A binder at this site on the Regulator of ribonuclease activity B domain-containing protein, from Gammaproteobacteria, had to meet several kinds of chemistry at once: the backbone of an exposed β-strand, the hydrophobic side chains between that strand and a helix, and a rim rich in glutamate. All structures and binding effects described here were predicted by computation, and none was measured.

Target sequence: MNRDLALFPQDNVGDALWQMMIDGDDLNQAREIEFSVIFPNEEAALKFGQLLLENNQKLSFCPYEGNDDFPWEITAYPFVGASYENISSYQNLLISSAEPLGGQYDGFYCAAV

Starting minibinder, 87 residues: MSRAELIAEAMRELGAEPETFTVGGEEIEVPAVELGSVDAFVDERGRIHFYPPPEPESLEEREENLRRLARELRAVVEAVERRLARQ

Predicted structure:
């Protein structure tokens, strides 16, 4: 099976989705996908969490242990199909929303269905 | 005491009580609390989940939801920090 670079660009998102597809995942099936952002202080994390809830997006808060300068992790759980466009556009939305608050995008996790 | 257990104790300080959720086909009993505008529960890994309030029907309801959200999120974060700092 040849990789369609329009659907699976050669970057970290495209690589992850390509691997899921060749492992037998139905990428069109919606699922909760996890997108994480880390914050340097409580106030920034609170503002970001409030923004997500205002936009009808469920989330989780967790103390973050991977970097002492960013003690708070917020994860958003959008329910969408696992396409490159959906993941990359949501990732970019979170990056742009977190940047004014000093937040740092920390990646996504997509469980197979 | 694990980090997840400390966070669960913080949630119980806010009035969380055991509720049952189904995760991966398995029933799990976790501390959960209704905070006014949002529902919250803590999972086995210590993540505190928040569900958005129902879509507001008016600007007044939206503004009330925003004020409550700010208070409720802060209360959770401060309770968690207090418990972790005692460790």
């Amino acid at each position: 099976m040849n990789r369609d670079l329009a659907l699976f660009p050669q970057d970290n998102v495209g690589d992850a989705l390509w691997q899921m597809m060749i492992d037998g995942d139905d990428l069109n099936q919606a699922r909760e996908i996890e997108f994480s952002v880390i914050f340097p202080n409580e106030e920034a994390a609170l503002k970001f969490g409030q923004l997500l809830l205002e936009n009808n997006q469920k989330l989780s808060f967790c103390p973050y242990e991977g970097n002492d300068d960013f003690p708070w992790e917020i994860t958003a759980y959008p329910f969408v199909g696992a396409s490159y466009e959906n993941i990359s556009s949501y990732q970019n939305l979170l990056i742009s929303s977190a940047e004014p608050l000093g937040g740092q995008y920390d990646g996504f996790y997509c469980a197979a269905v | 005491m694990s980090r997840a257990e400390l966070i669960a104790e913080a949630m119980r300080e806010l009035g969380a009580e055991p509720e049952t959720f189904t995760v991966g086909g398995e029933e799990i009993e976790v501390p959960a609390v209704e905070l006014g505008s949002v529902d919250a529960f803590v999972d086995e890994r210590g993540r505190i989940h928040f569900y958005p309030p129902p879509e507001p029907e008016s600007l007044e309801e939206r503004e009330e939801n925003l004020r409550r959200l700010a208070r409720e999120l802060r209360a959770v974060v401060e309770a968690v920090e207090r418990r972790l700092a005692r460790q």

In the starting model, I48 and F50 on the binder's fourth strand paired their backbone with target F61 and L59, while the binder's second helix lay against target L46, Q50, L53 and E54. Each mutant was built on the current lead and compared with it, beginning with this design.

The E78→K mutant came out behind in the prediction. On the binder's second helix, E78 had sat near the like charge of target E42, and lysine turned that repulsion into a salt bridge. Binder R3 lost its contact with target P63, but the local chemistry did not explain the setback.

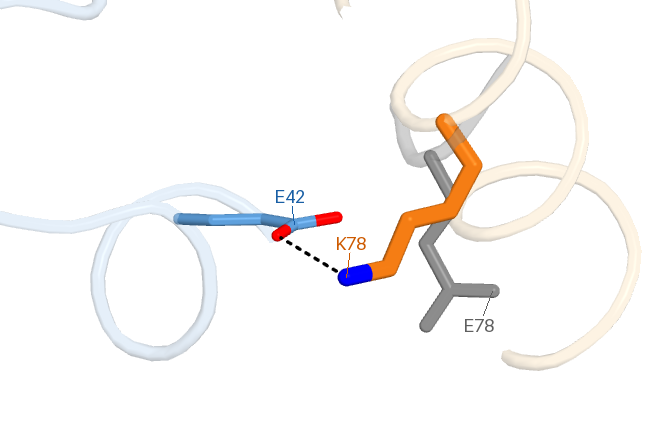
E78→K beside target E42, with the old side chain in gray, the new one in orange and the target in blue. In every panel, a dashed line is a polar contact in that particular model; the text goes by what most predictions agree on, which may be fewer bonds.

Together, L66→I and L69→I came out far ahead, and this mutant became the current lead. Both positions lay on the second helix. Residue 66 kept its contact with target E54 but lost a backbone hydrogen bond to Q50, while I69 reached target E54 in addition to Q50 and L53. Elsewhere, binder P53 gained a backbone hydrogen bond to target N56 and binder L73 met target L46, as the first helix let go of some contacts. A β-branched side chain may have fitted the target helix better, though this mutant could not separate the two substitutions.

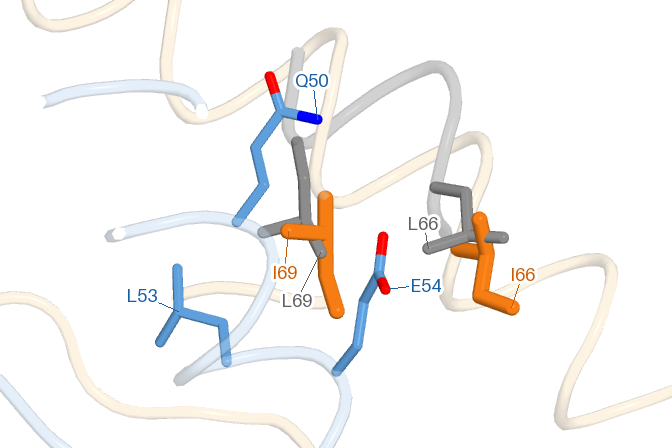
L66→I and L69→I against target Q50, L53 and E54.

Combining P52→L with A85→E put the design far behind. The binder's loop proline had nestled among target L53, N56, Q57 and K58, whereas leucine reached only L53. Nearby, binder F50 lost its side-chain packing and Y51 its hydrogen bond to target K58. Position 85, on the second helix, had no lasting target contact in either form, so the loss of the rigid proline was the likelier cause, although it was not tested alone.

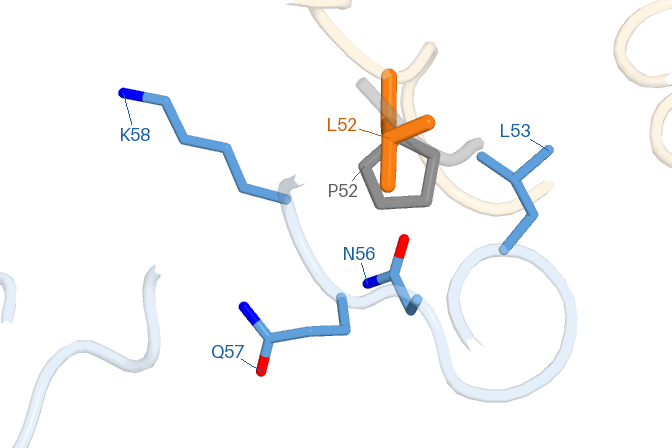
P52→L among target L53, N56, Q57 and K58.

The mutant carrying Y51→N and I66→L finished about level, and the current lead stayed. On the fourth strand, tyrosine had lain along target K58 and hydrogen-bonded to it, while asparagine only grazed K58 and L53. Leucine at 66 met target E54 just as isoleucine had. That position 66 could revert without evident cost pointed to I69 as the main source of the earlier gain.

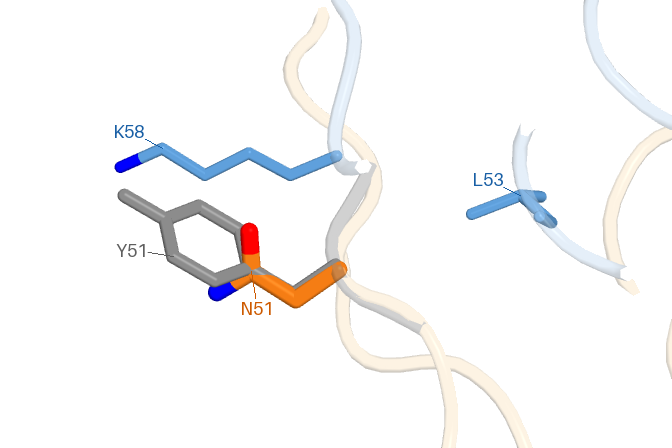
Y51→N near target L53 and K58.

With I48→V and Y51→R, the design fell behind in the prediction. Valine preserved the backbone pairing with target F61, but arginine lost the tyrosine's hold on target K58. A positive charge beside that lysine may have been unwelcome, or valine may have been too small at 48; the pair left this open.

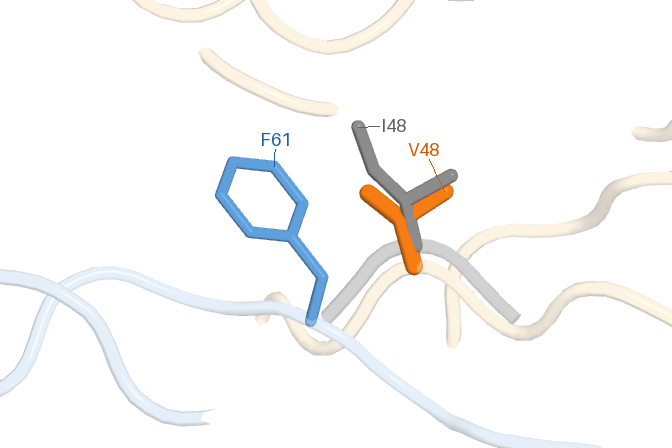
I48→V opposite target F61.

G46→L with F50→M, both on the fourth strand, landed far behind. The contacts changed little and offered no clear explanation. Leucine at 46 merely brushed target C62, and methionine retained both the backbone bond to target L59 and the packing against L53 and L59. A flexible chain could have filled that space less well than an aromatic ring, or position 46 could have been intolerant of bulk.

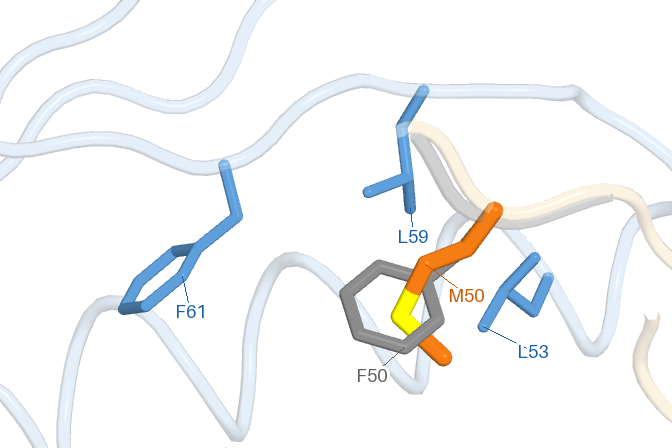
F50→M with target L53, L59 and F61.

On its own, I48→K came out far behind. Isoleucine had sat in the strand pairing with target F61, and with lysine there the binder could no longer be placed reliably on the target. There were thus no new contacts to interpret, but a charge in a sheltered, hydrophobic position may have disturbed the fold or the interface.

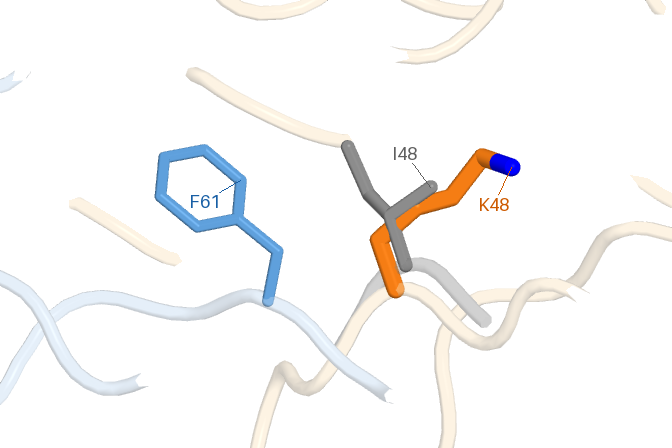
I48→K with target F61.

Another substitution there, I48→L, drew about even with the current lead and was not kept. The backbone bond to target F61 remained. Leucine matches isoleucine in size and hydrophobicity, which suggested that the exact branching mattered little here.

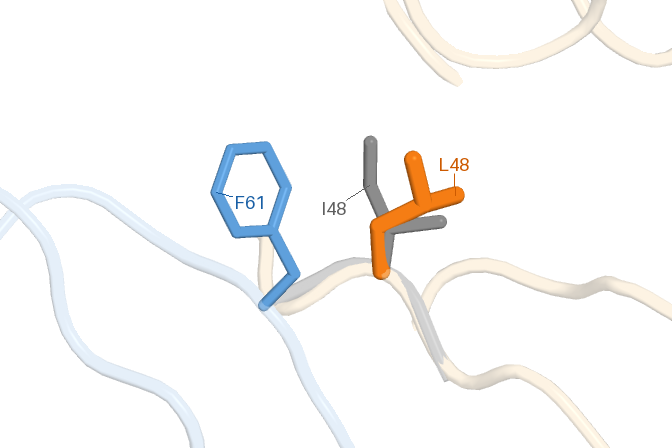
I48→L across from target F61.

Tested alone, Y51→N left the prediction essentially unchanged and was set aside. The side chain again lost its grip on target K58, while binder T22 gained a backbone hydrogen bond to that residue, perhaps in compensation. The tyrosine appeared dispensable, and the match with the earlier double mutant implied that I66→L had been neutral too.

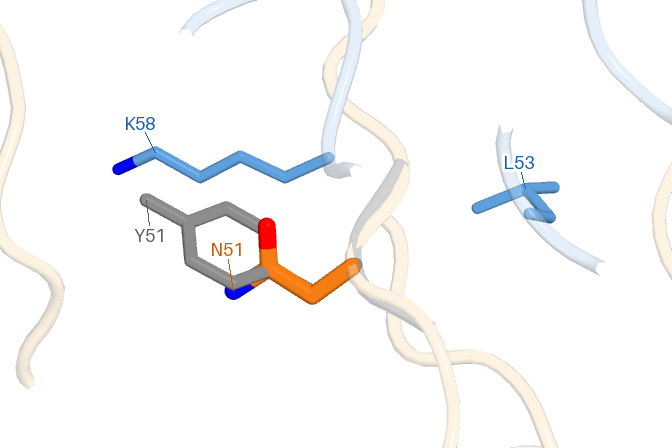
Y51→N alongside target L53 and K58.

The pair I48→W and P53→T ended far behind. Tryptophan kept the strand pairing and added side-chain contact with target F61, but threonine in the binder's loop lost the backbone bond to target N56. The whole binder shifted, making new contacts near target L53 and E54 while pulling binder I66 off E54 and I69 off Q50. The large indole may have forced that move, though the loss of proline could also have contributed.

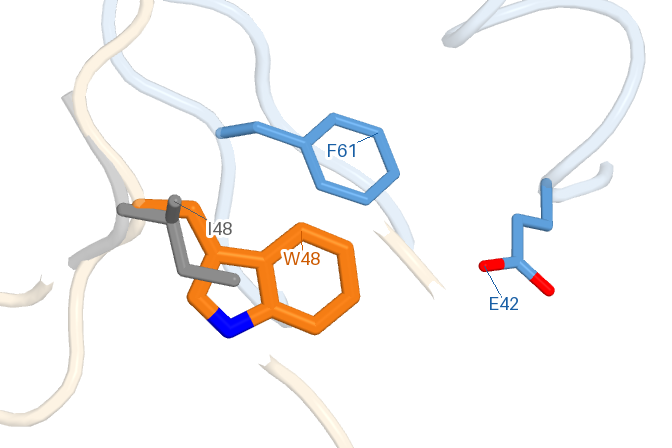
I48→W with target E42 and F61.

G24→L came out ahead in the prediction and was carried forward in the current lead. Glycine in this binder loop had scarcely reached target E32. Leucine lay against target E32, E34 and Y77 and made a backbone hydrogen bond to E32, while binder T22 gained one to target K58. The aromatic ring and the methylene groups of the glutamates probably offered a nonpolar surface that glycine had left uncovered.

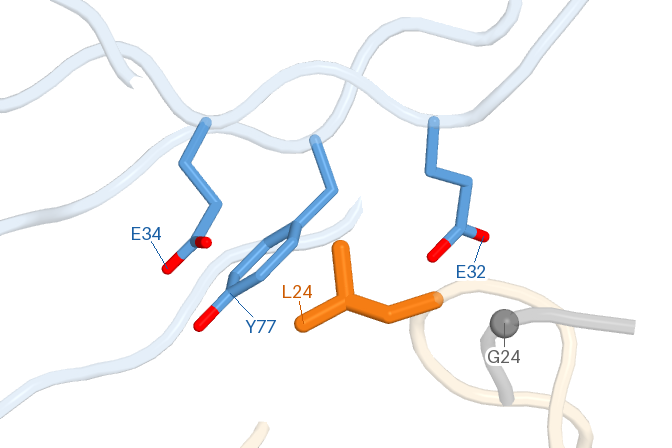
G24→L against target E32, E34 and Y77.

Making L24→R and I69→L together sent the design far behind. Arginine formed a salt bridge with target E34 and touched Y109, but gave up the leucine's contacts with E32 and Y77. Leucine at 69 held only target L53, losing Q50 and E54, and the backbone bonds from binder T22 and P53 disappeared. Either substitution could have done the damage, since both removed packing.

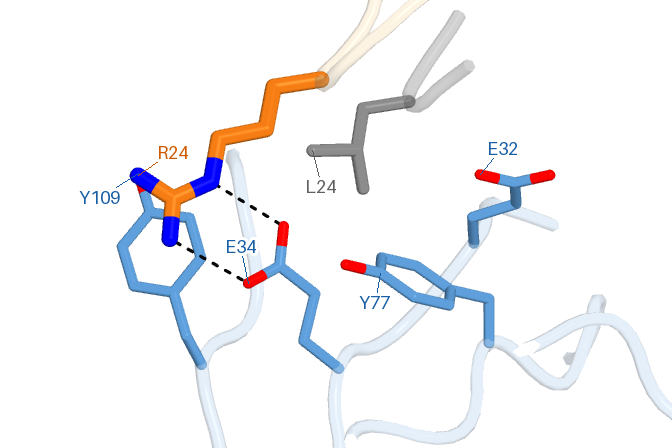
L24→R among target E32, E34, Y77 and Y109.

For E81→N the prediction was about a tie, so the glutamate stayed. Near the end of the second helix, asparagine replaced a like-charge approach to target E42 with a hydrogen bond. The repulsion may have cost little to begin with, as is common where water screens surface charges.

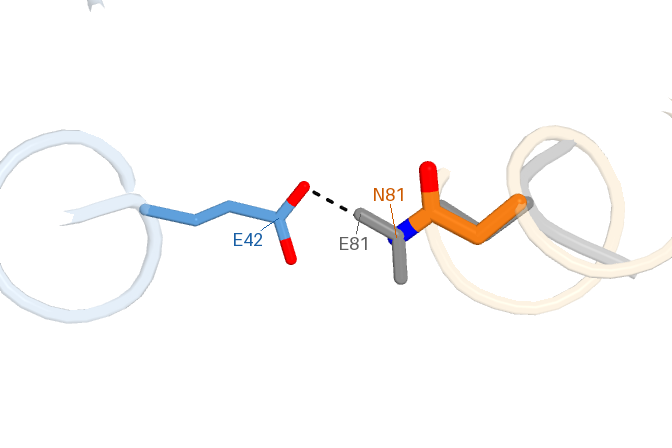
E81→N next to target E42.

The R3→K mutant trailed far behind the current lead. Arginine on the first helix had rested against target P63, whereas lysine formed a salt bridge with target E65. Although binder F50, L73 and R74 gained some packing, L24 lost its hold on target E32 and T22 its bond to target K58. The substitution conserved charge, so the cost may have come from a subtle reseating that loosened the region around L24.

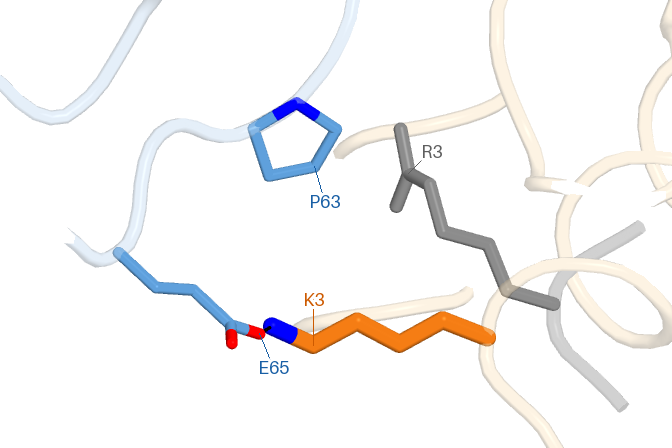
R3→K near target P63 and E65.

L24→K also came out far behind. Lysine found no stable partner where leucine had covered target E32, E34 and Y77, and binder T22 and Y51 both lost their hydrogen bonds to target K58. This single substitution suggested that the patch, despite its acidity, rewarded hydrophobic cover more than an opposite charge.

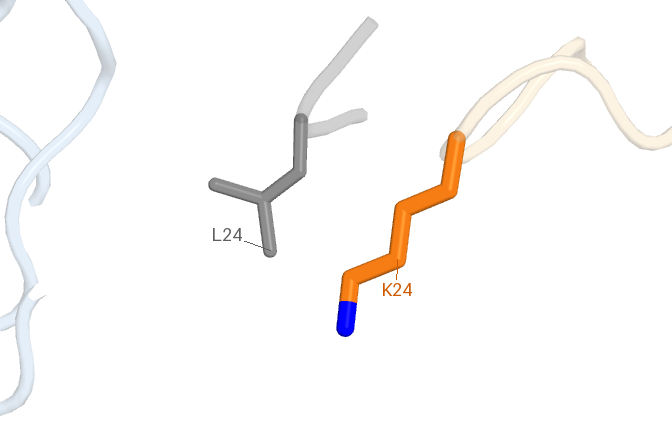
L24→K, with the old binder laid onto the new pose and no target residue close enough to draw.

The prediction placed R47→P behind. Proline touched target C62 as arginine had, and binder R74 even gained contacts with target L46 and Q50, so the contacts did not account for the loss. Proline lacks an amide hydrogen and restricts the backbone, which may have strained the fourth strand just beside its pairing with the target.

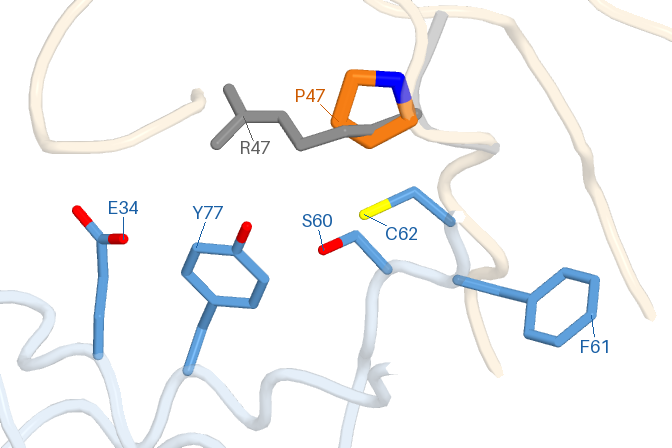
R47→P with target E34, S60, F61, C62 and Y77.

A mutant with R47→S and E81→K came out neither ahead nor behind and was not adopted. Serine only skimmed target S60, F61 and C62, where arginine had leaned on C62, and lysine turned the repulsion with target E42 into packing and a salt bridge. Unless the two effects cancelled, neither side chain mattered much, which fitted a backbone explanation for the proline result.

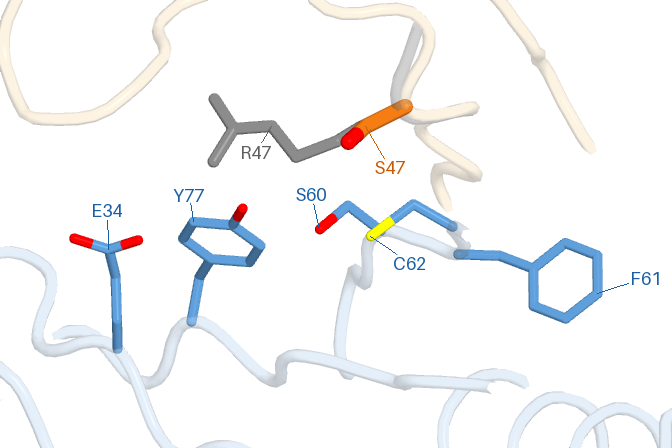
R47→S with target E34, S60, F61, C62 and Y77.

G46→S ran about level with the current lead, which was retained. Like glycine, serine made only glancing contact with target F61 and C62, and a new hydrogen bond from binder R74 to target Q50 brought no evident benefit. A small side chain seemed acceptable at this strand position.

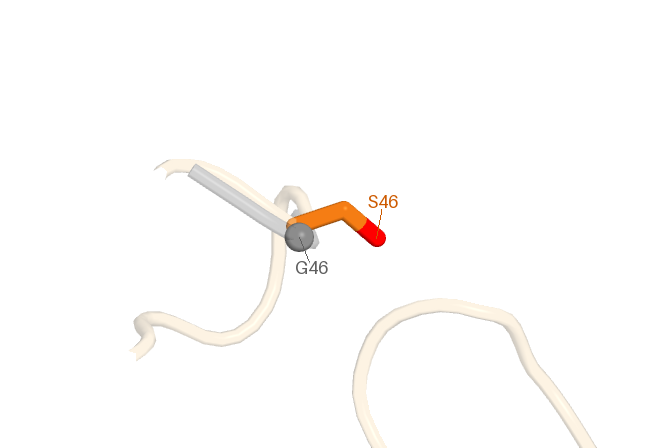
G46→S, with no target residue close enough to draw.

The best design overall carried G24→L, L66→I and L69→I. It came out far ahead of the starting design in predicted binding, and its interface was modelled with confidence.

Final sequence: MSRAELIAEAMRELGAEPETFTVLGEEIEVPAVELGSVDAFVDERGRIHFYPPPEPESLEEREENIRRIARELRAVVEAVERRLARQ

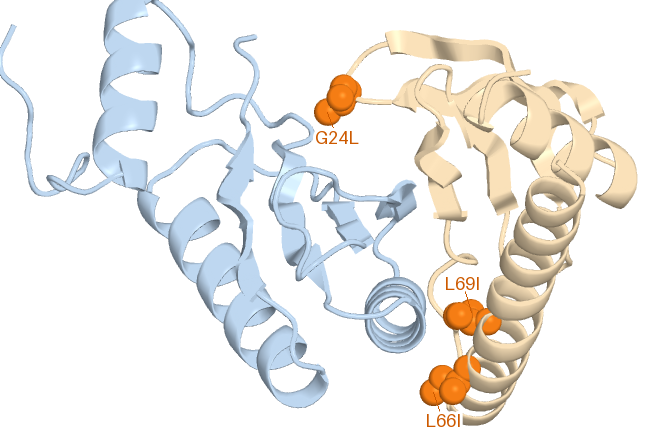
The final complex, with the target in pale blue, the binder in pale orange and the side chains that differ from the start as orange spheres.

The predictions favored a binder that paired its fourth strand with target L59 and F61 and surrounded that pairing with well-fitted hydrophobic side chains. Binder position 48 did best with isoleucine or leucine, and position 24 with leucine over target E32, E34 and Y77. Isoleucine at 69, facing target Q50, L53 and E54, was the likely source of the largest gain, and arginine was preferred to lysine at binder position 3. Binder F50, P52 and P53 looked worth keeping, although each was replaced only alongside another substitution. There was latitude for serine at 46, asparagine at 51 or 81, and probably serine at 47 and leucine at 66.

The changes to avoid, by these predictions, were lysine at binder positions 24 or 48, proline at 47 and possibly a bulky aromatic at 48. Matching the target's glutamates with positive charges brought no predicted gain: no mutant whose new side chain formed a salt bridge with target E34, E42 or E65 came out ahead.